Student: The target is a transporter substrate-binding domain-containing protein from Roseateles sp.

Target sequence: METQPPLRFIAPLNHTMPFISFEHGQLRSGIVKDLSDEVARRLGRSVEYLPVPPRRVGQVLAAGEADGVCYLGKGWIDGSFHWSPPVLDHIGVIAGLPEAPSIGSLGELAGMPLGTVHAYRYPQFEQALGKLFVRDDAPSMLANLRKLVAHRMRYALTELITLQYYNREHPQDGLKVAMETAHYRTYCAFTFAHKLPLDKLDEAVSAMVREGAVDRILERYR

Starting binder: METYKTVMFAFKDKNGTQRYYFKNIPKSELTEEKIKKEMNELVKEFGASKSTAKYIILDEPLRPY

Structure prediction before any mutation:
């Protein structure tokens, strides 16, 4: 009746707010923490977080060194995993300064430097623009948006909730959505390396979405 | 090992706004029937004009890092 082991969730080291914040090497806050905590709460289990470099997430999860991760797209890592019901809907956006024109098609960006994040892939832009997709990389999403505010380029590529969080934290900057680009979903993924109560985990995730708990979590950051 | 391809769906929603929706589909499940099913579900969800709905299969999955 006691000694239930904690659920061990991966906290990927490359994310920033609103998704993840680390302090002194420990996961402190963010959407990913709130989602993982709620899954564990619904299972009546404590939670432990394992900070993991992004390139090792697949290896760590496949080996069962952690039980799961609650911010992952199908196909982002190699391996075979149990995928939960969808958790988050993401909307990629082209961000601009308040006076920037809206964008009607990706072709309008041909040859124009675009704020991007180092090591991120942008297949929609690669497909649409080819050699005319000109990247102006930043080391992080926060740096990317700060470069936009500093007029280093006219537009930057980001994600809607991240833009909303930025504007909340920097209300005078007032960045706009010039165009919505990609809509995609992320999930929790769980290891097959040892037994987990997968049906209960799936029901917890499904209930979080159905009952509006995920929406309430997101509202904390926008 | 499960490999995926990204299918990008493009359509105009009920308000005439151009939308792009990415789905990563296992290569083993990637058939015209599956893609048409996924597209029809998106058209319904967004109230889209079916005549504007298109898709492109990309060789690489969507990976933000």
């Amino acid at each position: 009746m006691e000694t239930q082991p904690p659920l061990r969730f991966i906290a990927p080291l490359n994310h920033t707010m609103p998704f993840i914040s680390f302090e002194h090497g420990q996961l402190r806050s963010g959407i990913v923490k709130d989602l993982s905590d709620e899954v564990a709460r619904r299972l009546g289990r404590s939670v432990e977080y394992l900070p993991v470099p992004p390139r090792r997430v697949g290896q760590v999860l496949a080996a069962g060194e952690a039980d799961g991760v609650c911010y992952l797209g199908k196909g982002w890592i190699d391996g075979s995993f149990h995928w939960s019901p969808p958790v988050l809907d993401h909307i990629g956006v082209i961000a601009g300064l308040p006076e920037a024109p809206s964008i009607g098609s990706l072709g309008e960006l041909a040859g124009m430097p675009l704020g991007t994040v180092h090591a991120y892939r942008y297949p929609q832009f690669e497909q649409a623009l080819g050699k005319l997709f000109v990247r102006d990389d930043a080391p992080s999403m926060l740096a990317n948006l700060r470069k936009l505010v500093a007029h280093r380029m006219r537009y930057a590529l980001t994600e809607l909730i991240t833009l909303q969080y930025y504007n909340r934290e920097h209300p005078q900057d007032g960045l706009k959505v010039a165009m919505e680009t990609a809509h995609y979903r992320t999930y929790c993924a769980f290891t097959f390396a040892h037994k987990l109560p997968l049906d209960k985990l799936d029901e917890a995730v499904s209930a979080m979405v159905r009952e509006g708990a995920v929406d309430r979590i997101l509202e904390r950051y926008r | 090992m499960e490999t995926y391809k990204t299918v990008m769906f493009a359509f105009k929603d009920k308000n005439g706004t151009q939308r792009y929706y990415f789905k990563n589909i296992p290569k083993s499940e990637l058939t015209e029937e599956k893609i048409k099913k996924e597209m029809n579900e998106l058209v319904k969800e967004f109230g889209a004009s079916k005549s504007t709905a298109k898709y492109i299969i990309l060789d690489e999955p969507l990976r933000p890092y």

Tutor: All structures and binding outcomes here are computed predictions, with no experiment behind them.

Student: The binder's loop residue Glu2 only grazes target Gly79. Is glutamate 2 to lysine worth synthesizing, judging by predicted binding?

Tutor: Probably not; predicted binding looks unchanged, so the starting design remains the parent. Lys2 finds no lasting partner, and binder Arg63 loses its salt bridge to target Asp78 at no apparent cost.

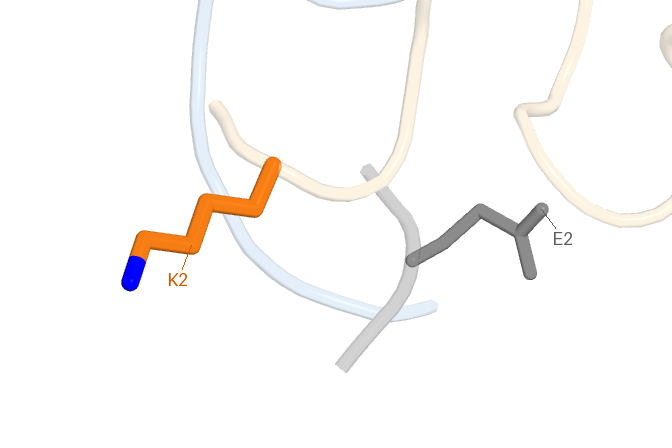
Glutamate 2 to lysine, with the old side chain gray and the new one orange; target residues, otherwise blue, are too distant to appear. Dashes in these pictures mark polar contacts in a single prediction; the discussion ignores those that don't recur across predictions.

Student: Tyr21, in the binder's second strand, rests against target His183 and hydrogen-bonds to Arg185. Does tyrosine 21 to proline impair binding?

Tutor: Yes, predicted binding is severely impaired, and the parent stays. No reliable bound arrangement emerges. Proline lacks an amide hydrogen and restricts the backbone, so it probably distorts the strand that pairs with target His183.

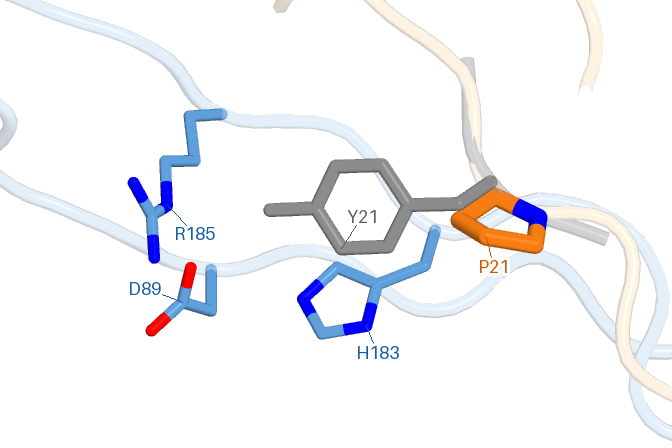
Tyrosine 21 to proline, overlaid on the parent's pose beside target Asp89, His183 and Arg185.

Student: Pro64, in the binder's tail loop, lies against target Trp76. How does proline 64 to alanine rank against the parent?

Tutor: They look equivalent in the prediction, so proline stays. Ala64 touches target Trp76 and Tyr120, suggesting that the proline ring is dispensable.

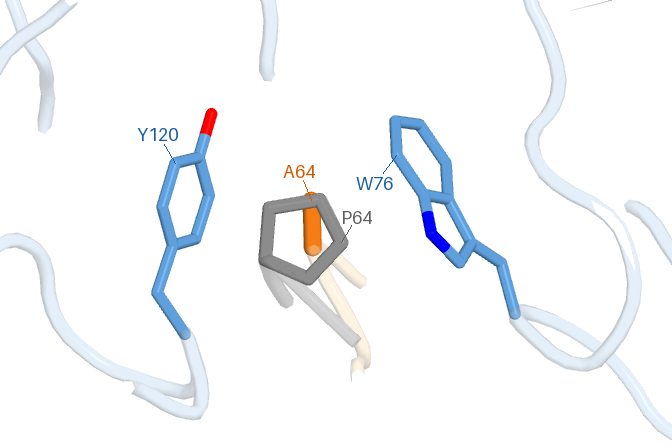
Proline 64 to alanine, with target Trp76 and Tyr120.

Student: At that same contact with target Trp76, is proline 64 to phenylalanine worth making?

Tutor: Yes, likely worth it: predicted binding improves, and this becomes the parent. Phe64 meets target Trp76, Tyr120, Tyr122 and Tyr184. Its large ring probably fills an aromatic pocket that proline and alanine cannot, outweighing binder Arg63's lost bonds to target Gly75 and Asp78.

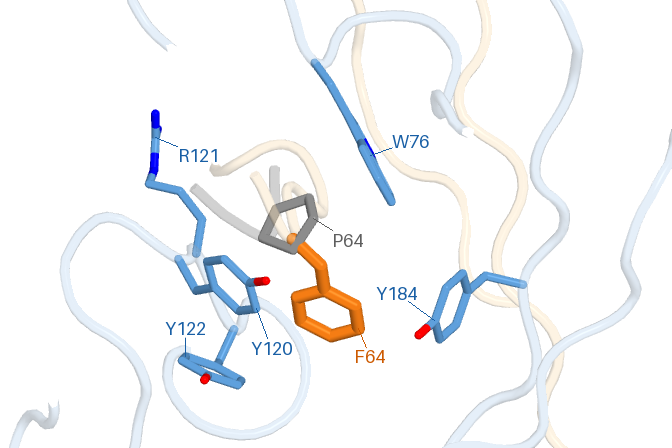
Proline 64 to phenylalanine, among target Trp76, Tyr120, Tyr122 and Tyr184.

Student: Binder Arg63 now touches target Trp76 and bonds to the backbones of Ala119 and Arg121, close to the latter's positive charge. Does arginine 63 to lysine impair binding?

Tutor: No, it improves predicted binding and is carried forward. Lys63 keeps the Trp76 contact and the backbone bond to Arg121, while the Ala119 bond and the close approach of like charges disappear. Lysine may simply fit more comfortably beside the target's arginine.

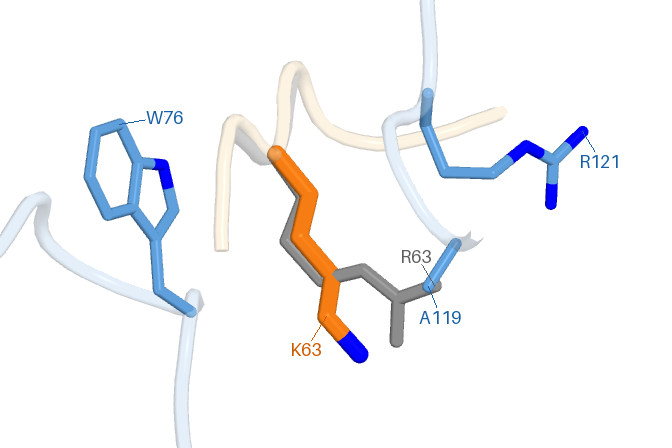
Arginine 63 to lysine, with target Trp76, Ala119 and Arg121.

Student: Binder strand residue Asn24 bonds to target Lys74's backbone, helix residue Glu45 pairs with target Arg185, and Lys63 holds target Trp76 and Arg121. How do asparagine 24 to glutamate, glutamate 45 to leucine and lysine 63 to isoleucine rank together?

Tutor: The parent is predicted to bind far more strongly and is kept. The variant has no convincing placement. Lost polar contacts may contribute, but no single substitution can be blamed.

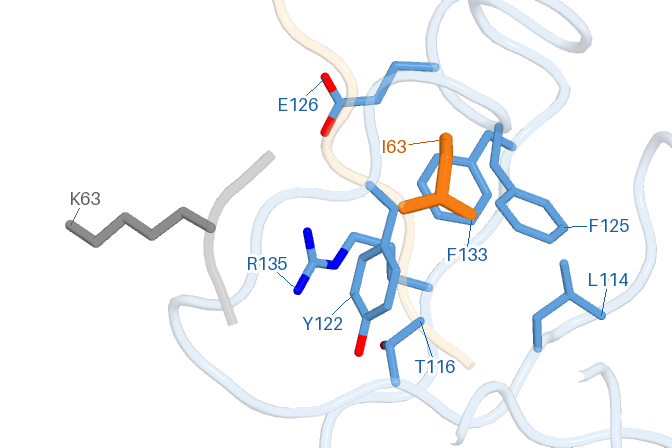
Lysine 63 to isoleucine, overlaid on the parent's pose, with target Tyr122, Phe125 and Glu126 among the residues drawn.

Student: On the binder's second strand, Thr17 has no stable partner and Phe22 touches target Gln124, Ala182 and His183. In its tail, Leu62 meets target Trp76, Pro123 and Tyr184. Is a variant with threonine 17 to lysine, phenylalanine 22 to leucine and leucine 62 to glutamine worth synthesizing?

Tutor: Likely so; modelled binding improves, and all three enter the parent. Lys17 forms a salt bridge with target Glu180. Leu22 keeps the Ala182 contact and the backbone bond to His183. Gln62 preserves leucine's contacts and adds a hydrogen bond to Trp76. Either new polar link could help, though neither is isolated.

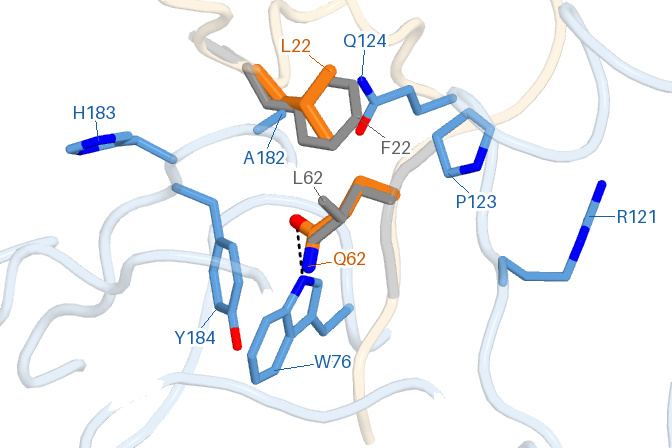
Leucine 62 to glutamine and phenylalanine 22 to leucine, with target Trp76, Pro123, Ala182, His183 and Tyr184.

Student: Binder Asn24 bonds to target Lys74, while Gln62 and Lys63 bond to target Trp76 and Arg121 respectively. Do asparagine 24 to aspartate, glutamine 62 to serine and lysine 63 to glutamate together impair binding?

Tutor: Yes, greatly in the prediction, so the parent stands. Asp24 bonds to target Gly75's backbone, but Ser62 and Glu63 hardly reach the target. The loosened tail is the likely cost.

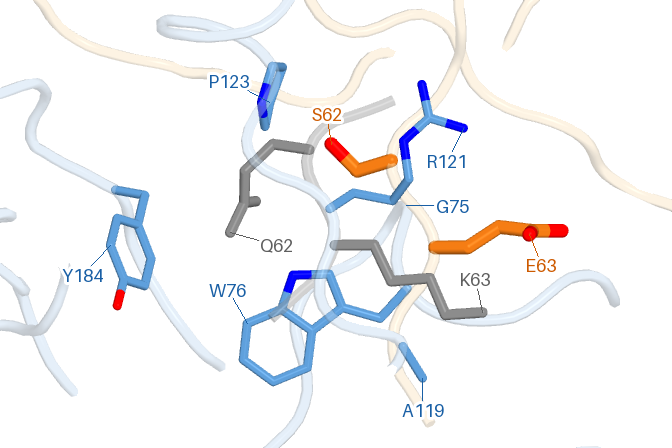
Glutamine 62 to serine and lysine 63 to glutamate, near target Gly75, Trp76 and Arg121.

Student: Binder strand residue Tyr20 meets target Ala182 and His183. Pro61 skims target Arg121 and Pro123, just before the tail's bonds to Trp76 and Arg121. Which is predicted to bind more strongly, the parent or a variant with tyrosine 20 to tryptophan, proline 61 to leucine, glutamine 62 to threonine and lysine 63 to leucine?

Tutor: The parent, by prediction, and it stays. Trp20 adds target Gln124, Met179 and Thr181, Leu61 reaches Gly75, and Leu63 touches Trp76 and Ile77. However, Thr62 lets go of Trp76, and binder positions 60 and 63 lose their bonds to Arg121. Added packing apparently cannot replace those links.

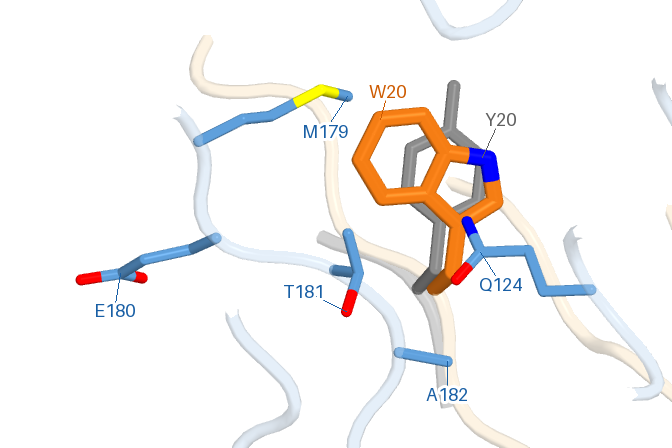
Tyrosine 20 to tryptophan, with target Gln124, Met179, Thr181 and Ala182.

Student: The binder's terminal Tyr65 bonds to target Pro54's backbone and touches Val57, Leu72, Trp76 and Ile77. Is tyrosine 65 to isoleucine worth making?

Tutor: Probably not; computed binding is about the same, and tyrosine stays. Ile65 settles against target Pro12, His15 and Trp76, perhaps trading one patch for a comparable one.

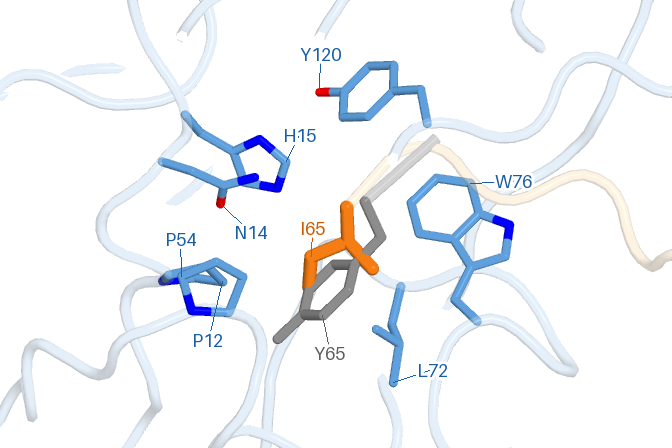
Tyrosine 65 to isoleucine, with target Pro12, His15, Pro54 and Trp76.

Student: Binder Tyr21 bonds to target Asp89 and Arg185, Glu45 and Glu60 pair with target Arg185 and Arg121 respectively, and Phe64 fills the aromatic pocket. Does combining tyrosine 21 to phenylalanine, glutamate 45 to serine, glutamate 60 to phenylalanine and phenylalanine 64 to histidine impair binding?

Tutor: Yes, predicted binding falls sharply, with no trustworthy pose, and the parent is retained. The smaller, more polar histidine may suit the pocket poorly, but this variant alone cannot separate the substitutions.

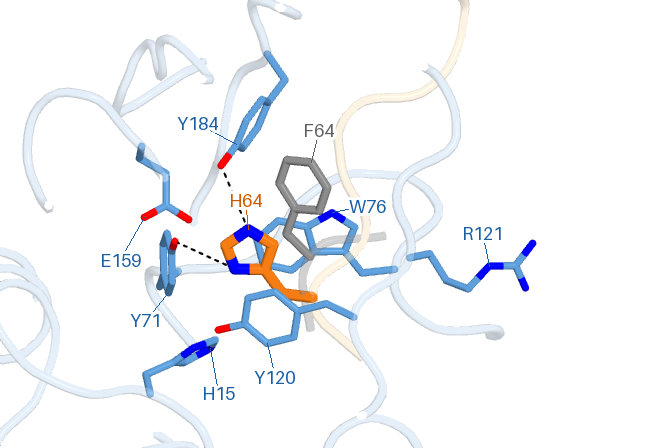
Phenylalanine 64 to histidine, with target Trp76, Tyr120 and Tyr184.

Student: Tyr4, on the binder's first strand, lies against target Lys74 and Gly75. How does tyrosine 4 to phenylalanine rank?

Tutor: Neither is predicted to be stronger, so the parent is unchanged. Phe4 makes the same contacts, suggesting that the hydroxyl adds little.

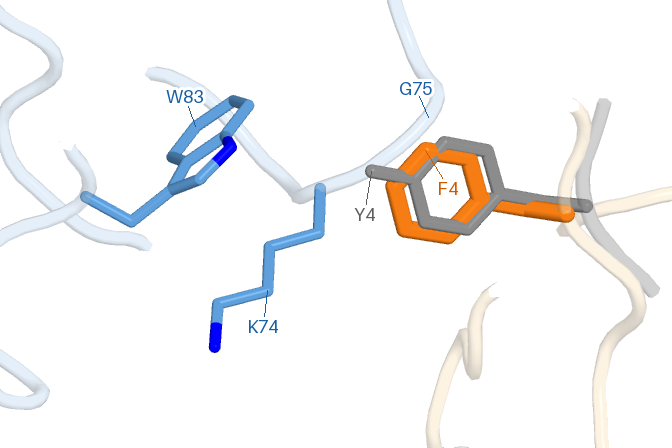
Tyrosine 4 to phenylalanine, with target Lys74, Gly75 and Trp83.

Student: Along the binder's second strand, Arg19 and Tyr20 bond to target His183, and Tyr21 to target Asp89 and Arg185. Its loop residue Glu60 pairs with target Arg121. Is it worth synthesizing arginine 19 to lysine with tyrosine 20, tyrosine 21 and glutamate 60 each to phenylalanine?

Tutor: Yes, tighter binding is expected, and this becomes the parent. Lys19 takes over the salt bridge to target Glu180 from binder Lys17, and Phe20 keeps tyrosine's contacts. Phe21 lies along target His183, Tyr184 and Arg185, while Phe60 covers target Arg121, Tyr122, Pro123 and Glu126. Broader nonpolar packing plausibly repays the lost polar bonds, though the credit belongs to the set.

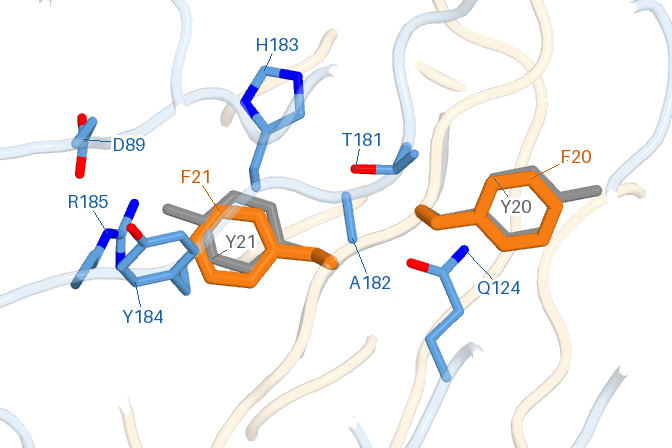
Tyrosines 20 and 21 to phenylalanine, with target Ala182, His183, Tyr184 and Arg185.

Student: On the binder's strands, Thr6 touches target Pro123 and Lys23 sits near the like charge of target Arg185. In the tail, Gln62 bonds to target Trp76. Do threonine 6 to leucine, lysine 23 to tyrosine and glutamine 62 to tryptophan impair binding?

Tutor: Yes, the predicted loss is large, and none is kept. Leu6 still touches Pro123, and Tyr23 just brushes target Tyr187. Trp62 retains glutamine's packing but lacks its side-chain hydrogen bond, and binder Lys63 releases target Arg121. The bulky ring may displace the tail, although the other substitutions could contribute.

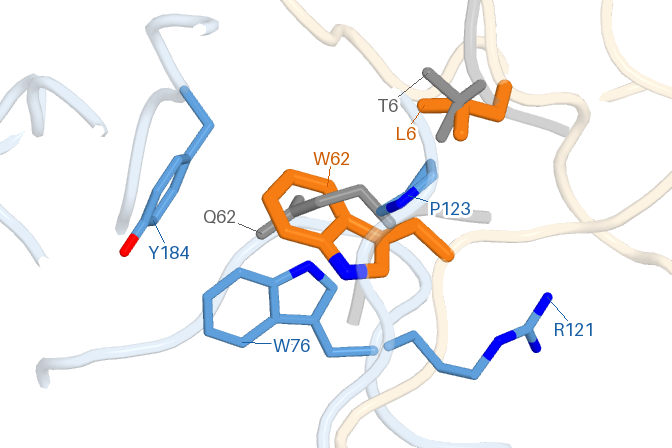
Glutamine 62 to tryptophan and threonine 6 to leucine, with target Trp76, Arg121, Pro123 and Tyr184.

Student: Binder Lys19 and Glu45 pair with target Glu180 and Arg185, and both Phe60 and Lys63 contact target Arg121. How does a variant with lysine 19 to glutamate, glutamate 45 to tyrosine, phenylalanine 60 to leucine and lysine 63 to glutamate rank?

Tutor: The parent is far stronger in the prediction and remains. The variant cannot be placed with confidence, so its contacts offer no explanation. Repulsion between binder Glu19 and target Glu180 is one possibility.

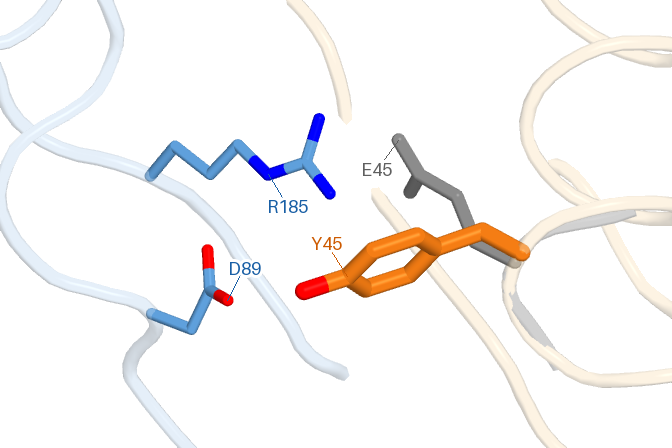
Glutamate 45 to tyrosine, overlaid on the parent's pose near target Asp89 and Arg185.

Student: Besides those salt bridges from Lys19 and Glu45, the binder has Leu22 against target Ala182 and His183. Are lysine 19 to arginine, leucine 22 to tyrosine and glutamate 45 to glutamine worth making together?

Tutor: No, the variant is expected to bind worse and is dropped. The binder shifts: Arg19 meets target Ser80 and Phe192, Tyr22 meets target Lys74, Gly75 and Trp83, and Gln45 has no lasting partner. Tyr22's backbone pairs with target Gly79 instead of His183, suggesting that the original strand pairing matters.

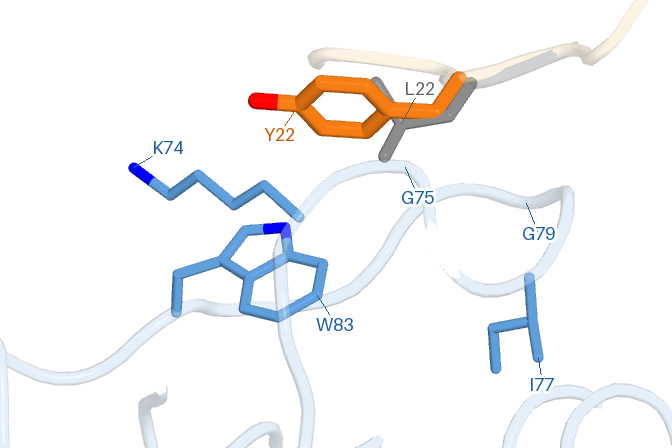
Leucine 22 to tyrosine, with the parent overlaid on the new pose near target Lys74, Gly75, Gly79 and Trp83.

Student: Does glutamate 45 to serine alone impair binding, given that this binder helix residue pairs with target Arg185?

Tutor: No; predicted binding is left intact, and the parent stays. Ser45 scarcely reaches Arg185, but binder Glu41 picks up the salt bridge, probably compensating. With Ser45 tolerated here, and Phe21 and Phe60 in the parent, His64 is the likeliest cause of the earlier loss when all four came together.

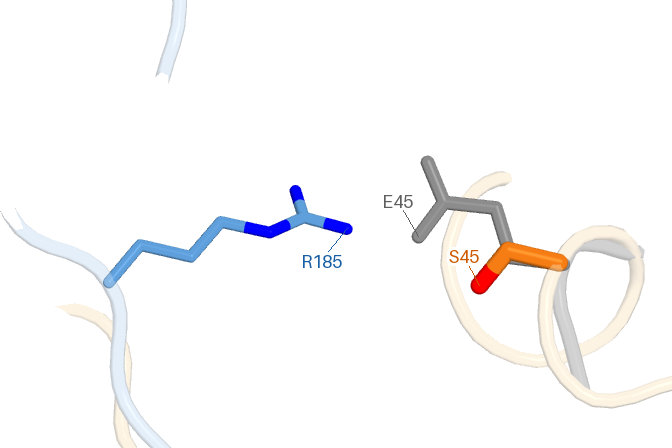
Glutamate 45 to serine, beside target Arg185.

Student: Which design is best overall?

Tutor: The current parent, predicted to bind far better than the start, with a confidently modelled interface. It carries Lys17, Lys19, Phe20, Phe21, Leu22, Phe60, Gln62, Lys63 and Phe64.

Its sequence: METYKTVMFAFKDKNGKQKFFLKNIPKSELTEEKIKKEMNELVKEFGASKSTAKYIILDFPQKFY

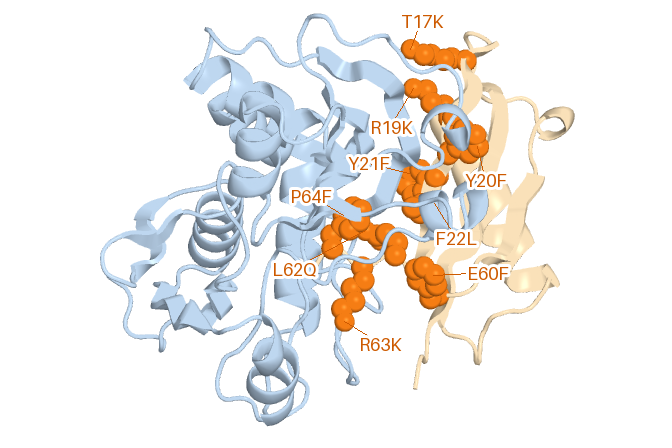
The final complex, with the target pale blue, the binder pale orange and side chains that differ from the start as orange spheres.

Student: What does this target want from a binder?

Tutor: The predictions favor two anchors. One is a strand whose positions 20 and 22 pair with target His183's backbone, with nonpolar side chains at 20 to 22 and a nearby lysine for target Glu180. The other is the tail: phenylalanine at 64 for the aromatic pocket, lysine at 63 beside target Arg121, glutamine at 62 bonding to target Trp76, and phenylalanine at 60 over target Pro123. Only the gains at 63 and 64 rest on single substitutions.

Binder positions 2, 4, 45 and 65 look tolerant of the single substitutions tried. The predictions disfavor proline in the pairing strand and, less certainly because the changes came in groups, histidine at 64, short or very bulky residues at 62, and acidic or aliphatic ones at 63.